# Editing a minibinder against a DUF4258 protein

The surface this binder covers, on a bacterial DUF4258 domain-containing protein, centres on a helix that displays an arginine, a tyrosine, an aspartate, a methionine and an isoleucine. Loops flank it, offering exposed backbone and a mix of acidic, polar and hydrophobic side chains.

Target sequence: MGRRRIARLVKAGEYQMTRHAYDQMIARDIFIRQVEDAVVNGRVAGRWAERDGEKLAIIGERFNGDFIKVVVKDSEIPKVITVCYPYEEID

The binder has 70 residues, with a first helix, two strands, a loop and a second helix.

Starting design: MKSRDEIYEQMAADLNRAMGDPGFAYLDENGPLQLLPTSGLSPEQRAAYRRIEATLLDDLFALKRAEEAQ

Co-folded model of the target and the binder:
């Protein structure tokens, strides 16, 4: 299903966040609009399948020269599970 | 000032009230906030979810600011 579906749903506000993702946003001063924008307009930097579904790592620019990485689970309702800097490992 | 856990507990309580469903949101005892899927929410319920989320984020940022001032 993939990237375009996730972008459409996130743009419509039809997505969920995990507590882990909220905590990561707060720790990094990343705002919800920046997360949404990265998912909608960013580039897929990786994808992998796990037991509970496919995940996509998307990199987007929050302002000139400053990038964030958002990991989204590709489920019926997209779920943001990670928000971090691109150089950080995904937990 | 509320702790981080209390802020998330407040979000879960507010969501359950707004959705009319005491089982919609809960904190896992040792882990993450759990929500039922939001695919069935009405436009009014989705707007309430986003308003409650905005309050959560305001509270979490305020807590972080207070902790940084110590």
């Amino acid at each position: 299903m993939g990237r375009r579906r996730i972008a459409r749903l996130v743009k419509a506000g039809e997505y969920q966040m995990t507590r882990h993702a909220y905590d990561q946003m707060i720790a990094r001063d990343i705002f919800i609009r920046q997360v949404e924008d990265a998912v909608v307009n960013g580039r897929v930097a990786g994808r992998w399948a796990e037991r509970d579904g496919e995940k996509l790592a998307i990199i987007g620019e929050r302002f000139n020269g400053d990038f964030i990485k958002v990991v989204v689970k590709d489920s019926e309702i997209p779920k943001v599970i990670t928000v971090c800097y691109p150089y950080e490992e995904i937990d | 000032m509320k702790s981080r856990d209390e802020i998330y507990e407040q979000m879960a309580a507010d969501l359950n009230r707004a959705m009319g469903d005491p089982g919609f949101a809960y904190l896992d005892e040792n882990g993450p906030l759990q929500l039922l899927p939001t695919s069935g929410l009405s436009p009014e319920q989705r707007a309430a979810y986003r308003r409650i989320e905005a309050t959560l984020l305001d509270d979490l940022f305020a807590l972080k600011r207070a902790e940084e001032a110590q």

All structures and outcomes here are computed by a structural model, so they are plausible predictions that no measurement has verified. Each mutant is made from the best design so far, the incumbent, and compared with it. Edits are always to the binder, and target residues are marked as such.

Mutant 1. Looking at Tyr8 to Asp with Arg50 to Tyr, the predicted binding verdict is strongly unfavorable. In the incumbent, Tyr8 on the first helix lies against target Arg19, Tyr22 and Asp23, while Arg50 on the second hydrogen bonds to the backbone of target Gly13 and Tyr15. The mutant cannot be placed reliably. Losing the ring, putting an acid near target Asp23 and removing arginine's hydrogen bond donors could each contribute.

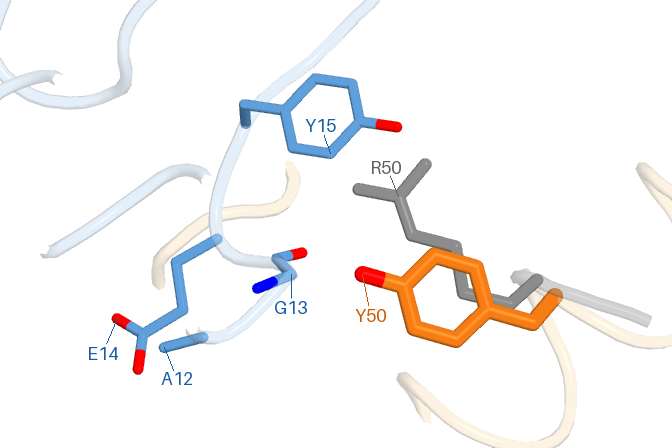
Arg50 to Tyr, overlaid on the incumbent's pose, with the old side chain gray, the new one orange and target Ala12, Gly13, Glu14 and Tyr15 blue. These views use one predicted model apiece and draw its polar contacts as dashes; the discussion ignores those that don't recur across predictions.

Mutant 2. Against the target, the form with Gly31 to Gln and Leu56 to Phe is predicted to perform far worse than the incumbent. Position 31, on the second strand, loses its faint touch on target Arg19. On the second helix, Phe56 rests on target Tyr22 as leucine does, and elsewhere binder Arg4 gains a salt bridge to target Asp23. These contacts do not explain the drop.

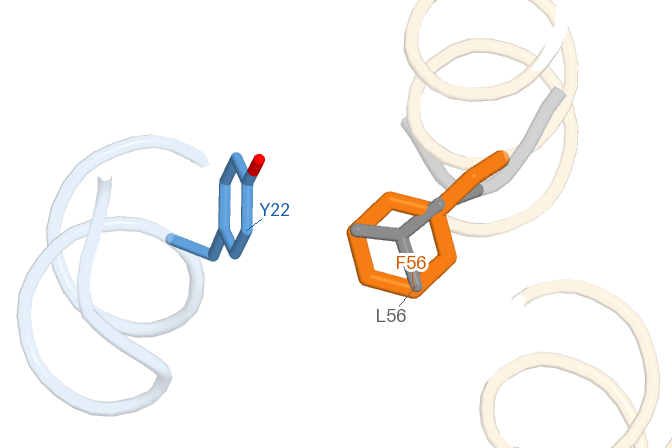
Leu56 to Phe beside target Tyr22.

Mutant 3. Modelled binding strength with Leu27 to Met, Leu35 to Pro, Tyr49 to Arg and Leu60 to Tyr seems far lower than for the incumbent. The first three original residues only graze the target, while Leu60 on the second helix sits against target Ile26. No dependable pose emerges. Proline may disrupt the second strand, or tyrosine may crowd target Ile26, but the edits cannot be separated.

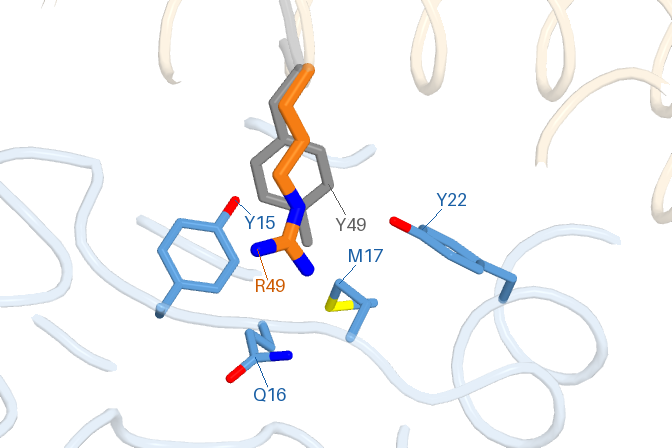
Tyr49 to Arg, overlaid on the incumbent's pose, with target Tyr15, Gln16, Met17 and Tyr22.

Mutant 4. For Asp5 to Tyr with Leu60 to Glu, computed affinity shows a steep decline from the incumbent. The edits remove the first-helix acid that pairs with target Arg19 and put a charge where leucine covers target Ile26. Both look like poor chemical matches, though the mutant's placement is too uncertain to show new contacts.

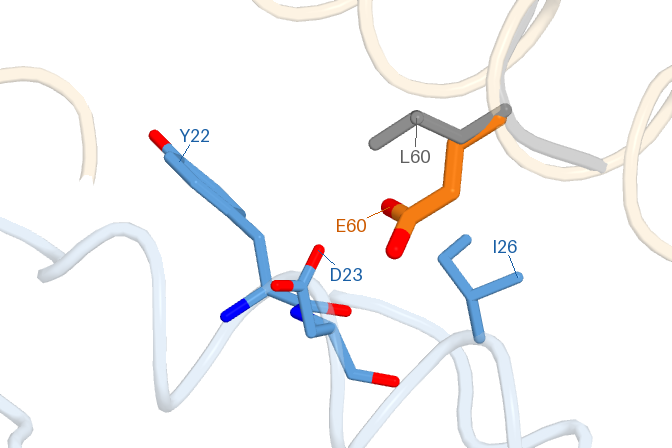
Leu60 to Glu, overlaid on the incumbent's pose, with target Tyr22, Asp23 and Ile26.

Mutant 5. The variant with Leu36 to Tyr, Arg46 to Leu, Arg50 to His and Lys64 to Arg is expected to bind much worse. In the incumbent, the first three positions hold the target loop from Gly13 to Gln16. Lys64, late in the second helix, hydrogen bonds to the backbone of target Ile26 and Ala27 and pairs with target Asp29. Disturbing both ends of the interface may be why no convincing complex forms.

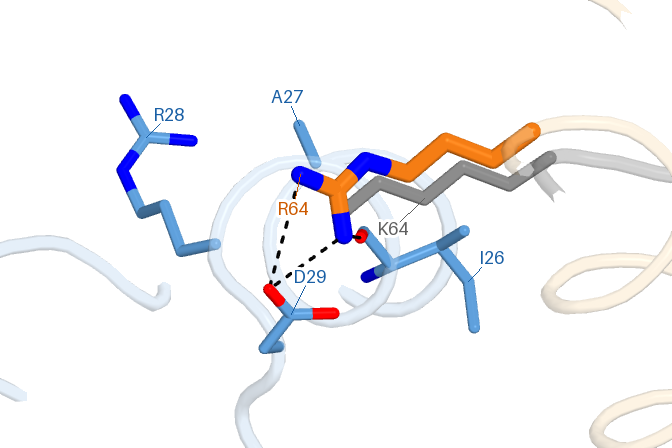
Lys64 to Arg with target Ile26, Ala27, Arg28 and Asp29.

Mutant 6. Changing Arg4 to Ser and Gly31 to Lys seems to help predicted binding. Arg4, on the first helix, puts a positive charge close to target Arg19, and the small, neutral serine probably relieves that repulsion. Lys31 also makes a backbone hydrogen bond with the same arginine, which glycine only brushes. Either edit could be responsible, and both carry forward into the new incumbent.

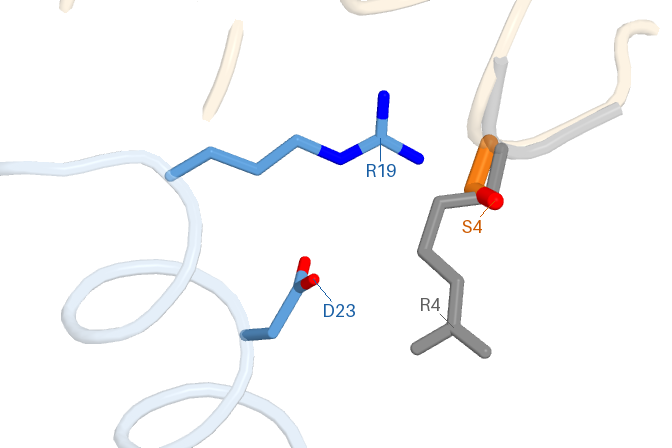
Arg4 to Ser with target Arg19 and Asp23.

Mutant 7. For Met11 to Glu with Ser39 to Arg, the modelled verdict is strongly unfavorable. Met11 on the first helix leans on target Tyr22, which glutamate hardly reaches. In the loop, Ser39 meets target Ile77, whereas arginine only skims target Glu76. Binder Leu36 and Thr38 also lose their hold on target Gln16, suggesting that the loop is dislodged.

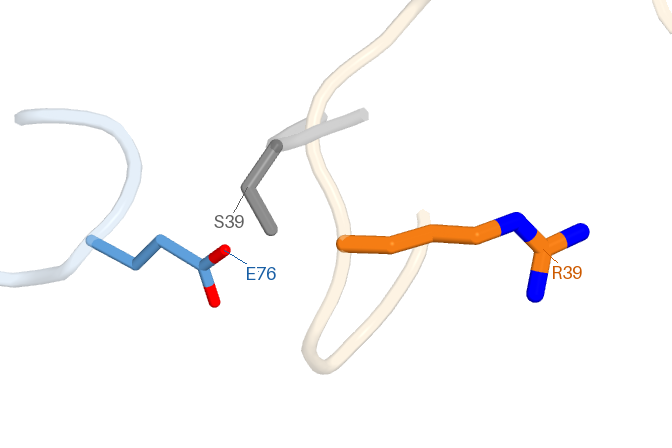
Ser39 to Arg near target Glu76, with the old binder overlaid on the new pose.

Mutant 8. Against the target, the form with Ser39 to Ala and Lys64 to Glu is predicted to fare far worse than the incumbent. It has no trustworthy pose. Alanine merely removes a hydroxyl beside target Ile77, so the charge reversal is the likelier cause: glutamate cannot donate lysine's hydrogen bonds to the target backbone, and it would repel target Asp29.

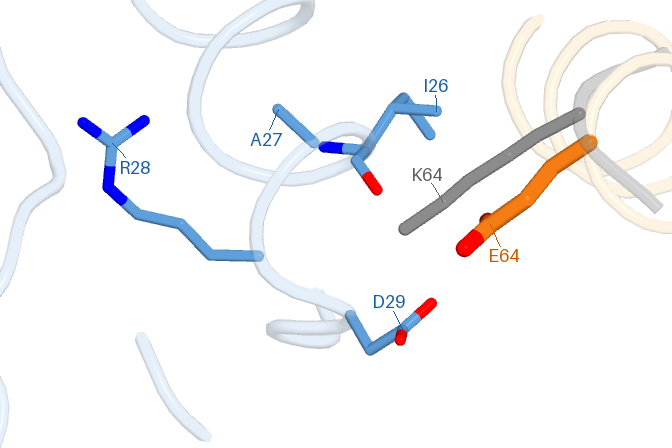
Lys64 to Glu, overlaid on the incumbent's pose, with target Ile26, Ala27, Arg28 and Asp29.

Mutant 9. Computed binding strength with Tyr8 to Phe and Arg65 to Lys seems level with the incumbent. Phe8 still lies against target Arg19 and Tyr22, but gives up tyrosine's hydrogen bonds to the target's Arg19 backbone and Asp23. Position 65, near the end of the second helix, has no lasting contact in either design. The ring at position 8 therefore appears to matter more than its hydroxyl. Neither edit is kept.

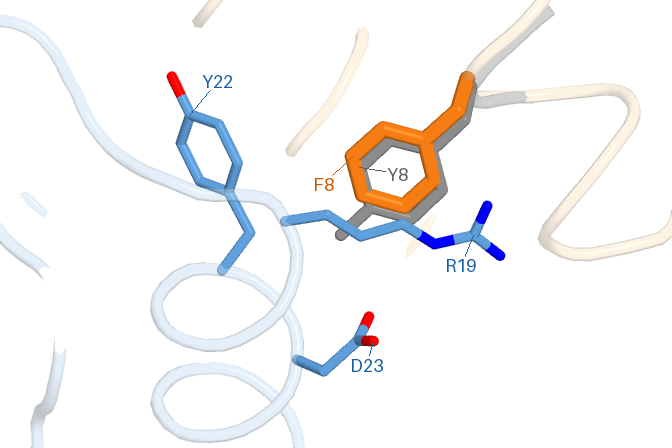
Tyr8 to Phe with target Arg19, Tyr22 and Asp23.

Mutant 10. With Lys31 to Gly and Leu56 to Phe, predicted affinity falls far below the incumbent's. Phe56 stays on target Tyr22, but position 31 loses its backbone hydrogen bond with target Arg19, and other contacts come and go. Both mutants carrying Phe56 fare badly, hinting that the ring is too bulky here, though both also alter position 31.

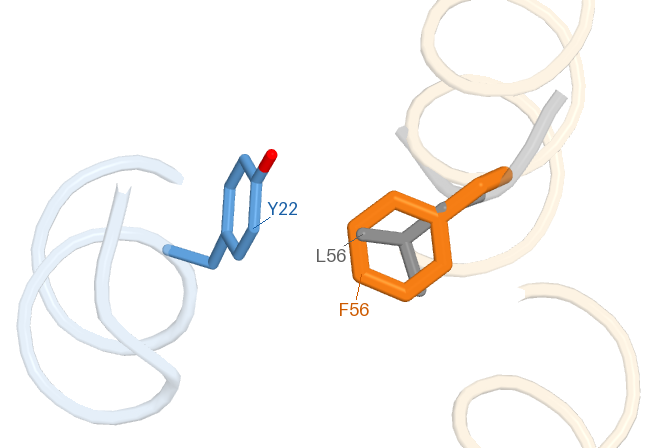
Leu56 to Phe next to target Tyr22.

Mutant 11. The variant with Ser39 to Tyr and Arg65 to His probably binds worse, according to the prediction. Tyr39 covers target Glu76 as well as Ile77, and His65 just reaches target Asp29. The added contact does not account for the decline, although the binder loop may accommodate a large residue poorly at position 39.

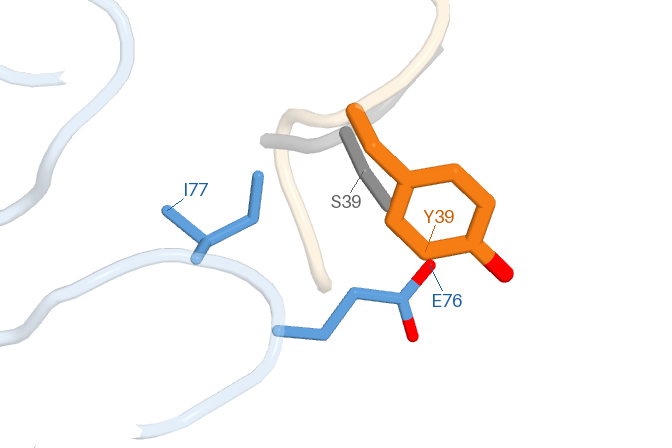
Ser39 to Tyr with target Glu76 and Ile77.

Mutant 12. Changing Lys31 to Gly, Leu33 to Ile, Tyr49 to Phe and Phe61 to Ile seems to hurt modelled binding. On the second strand, Ile33 settles against target Arg19 while position 31 lets go of it. On the second helix, Phe61 spans target Ile26, Asp29 and Phe31, but isoleucine reaches only Ile26, and Phe49 merely grazes target Tyr22. Binder Arg50 also loses its hydrogen bonds to the target backbone, so several losses may add up.

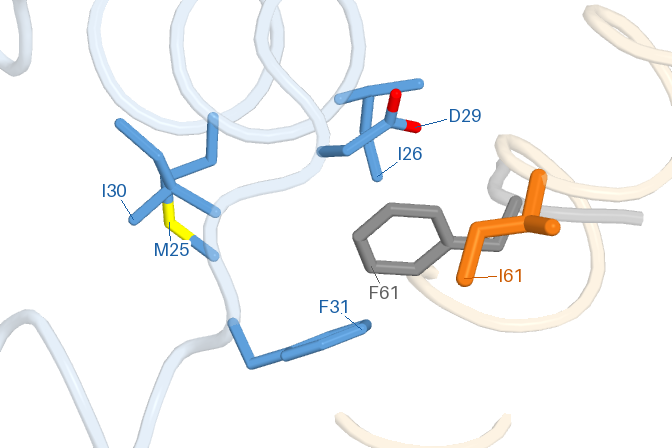
Phe61 to Ile with target Met25, Ile26, Asp29, Ile30 and Phe31.

Mutant 13. Looking at Lys31 to Gly with Leu57 to Asn, the computed verdict is strongly unfavorable. Leu57, midway along the second helix, nestles among target Tyr22, Met25 and Ile32, a hydrophobic patch that should suit polar asparagine poorly. The mutant finds no reliable placement, and giving up Lys31, with its backbone bond to target Arg19, may share the blame.

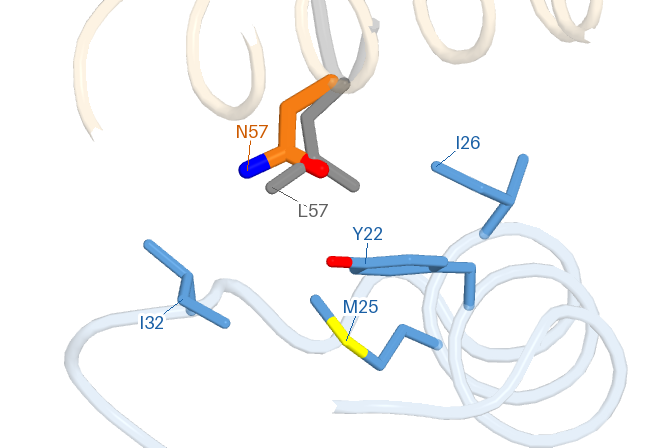
Leu57 to Asn, overlaid on the incumbent's pose, with target Tyr22, Met25, Ile26 and Ile32.

Mutant 14. Against the target, the form with Met11 to Phe and Phe61 to Val is predicted to outperform the incumbent. Phe11 has less contact with target Tyr22 than methionine does, and Val61 retains only a light touch on target Ile26. The contacts leave the gain unexplained. Both edits carry forward.

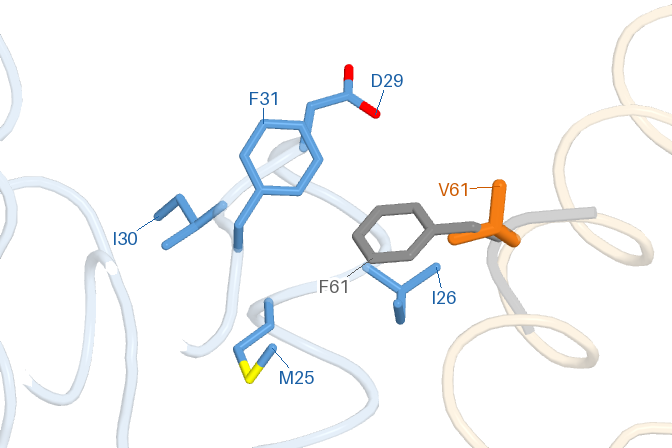
Phe61 to Val with target Met25, Ile26, Asp29, Ile30 and Phe31.

Mutant 15. Predicted binding strength with Pro32 to Lys, Thr38 to Ile, Val61 to Phe and Glu67 to Lys seems higher than for the incumbent. In the loop, Thr38 meets only target Gln16, while the larger, more hydrophobic isoleucine fits against target Glu14, Gln16 and Ile77 and adds a backbone hydrogen bond with Gln16. Binder Arg46 trades a bond to the backbone of target Gly13 for a salt bridge with target Glu14, and binder Tyr49 hydrogen bonds to target Gln16. Phe61 again covers target Ile26 and Phe31, while neither new lysine makes steady contact. Fuller packing at both ends plausibly explains the gain, and all four edits are kept.

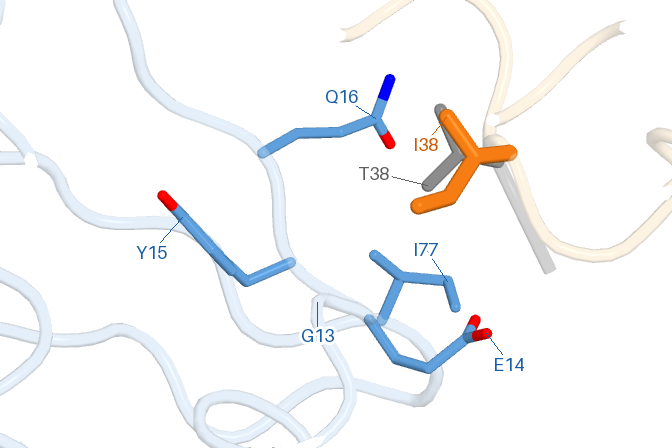
Thr38 to Ile with target Gly13, Glu14, Tyr15, Gln16 and Ile77.

Mutant 16. For Asp5 to Gln with Lys64 to Glu, modelled affinity declines sharply from the incumbent. The salt bridges to target Arg19 and Asp29 both vanish, and the binder adopts a different pose, with Glu64 against target Val44, Ala45 and Gly46 and paired with target Arg47. The move suggests that the original charge pairs help to position the binder.

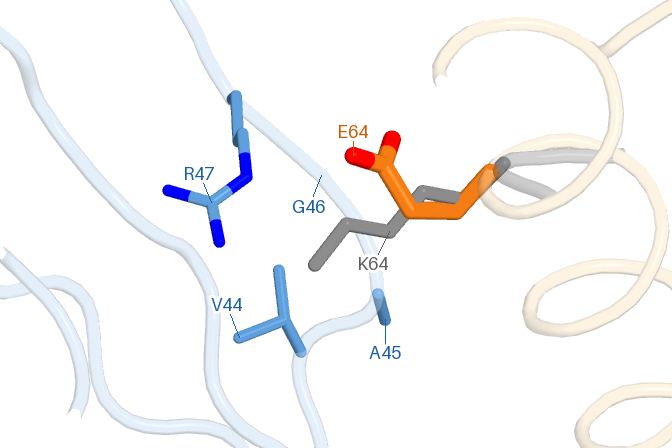
Lys64 to Glu with target Val44, Ala45, Gly46 and Arg47, the old binder overlaid on the new pose.

Mutant 17. The variant with Ile38 to Met and Glu53 to Val is expected to bind about as well as the incumbent. Met38 keeps isoleucine's contacts and adds target Tyr15. Val53, on the second helix, rests on target Tyr22 without glutamate's hydrogen bond. Binder Arg50 releases target Gly13 and Tyr15, while binder Arg65 gains a salt bridge to target Asp29. Gains and losses may cancel, and the incumbent stays.

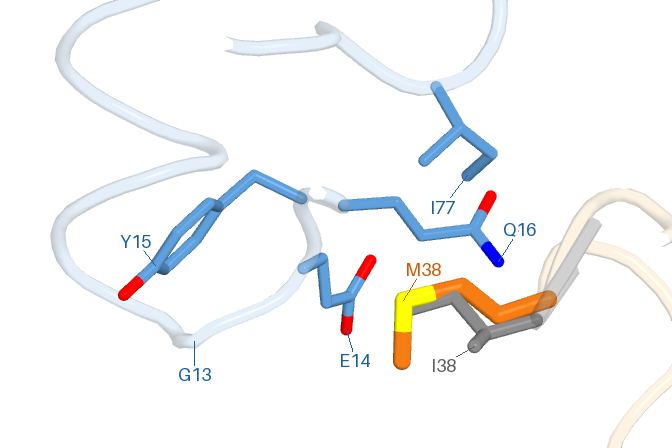
Ile38 to Met with target Gly13, Glu14, Tyr15, Gln16 and Ile77.

The best design overall is mutant 15, which has a confidently modelled interface and is predicted to bind far better than the start. It carries Arg4 to Ser, Met11 to Phe, Gly31 to Lys, Pro32 to Lys, Thr38 to Ile and Glu67 to Lys, with the original Phe61 restored.

Final design: MKSSDEIYEQFAADLNRAMGDPGFAYLDENKKLQLLPISGLSPEQRAAYRRIEATLLDDLFALKRAKEAQ

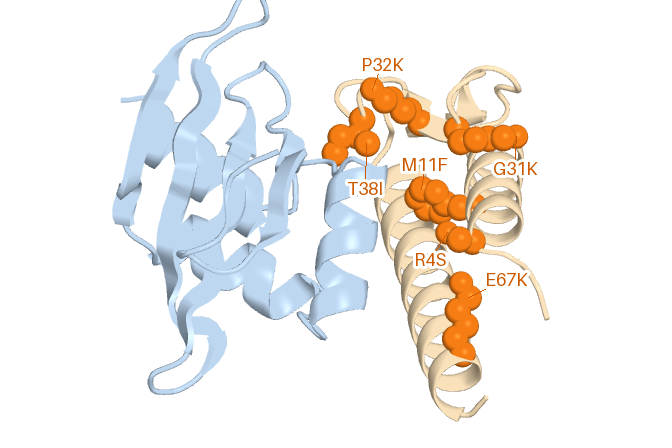
The final complex, with the target pale blue, the binder pale orange and side chains that differ from the start as orange spheres.

What does this target want from a binder? Every mutant combines edits, so preferences at single positions are inferences. Along the target helix, the predictions favor hydrophobic cover for Tyr22, Met25 and Ile26, supplied by an aromatic ring at binder position 8 and leucines at 56, 57 and 60. Binder Phe61 extends that cover to target Phe31, although valine there also appears in an improved design. Around target Arg19, they favor an acid at binder position 5, a small neutral residue at 4 and the backbone hydrogen bond seen with Lys31.

At the edges, the predictions favor binder Lys64 facing target Asp29, and isoleucine or methionine at binder position 38 against the target loop around Gln16, with a small serine at 39. Binder Arg46, Tyr49 and Arg50 add polar contacts to that target loop. The designs predicted to do worse suggest avoiding acids at binder positions 8, 11, 60 and 64, a polar residue at 57, and extra bulk at 39 or 56.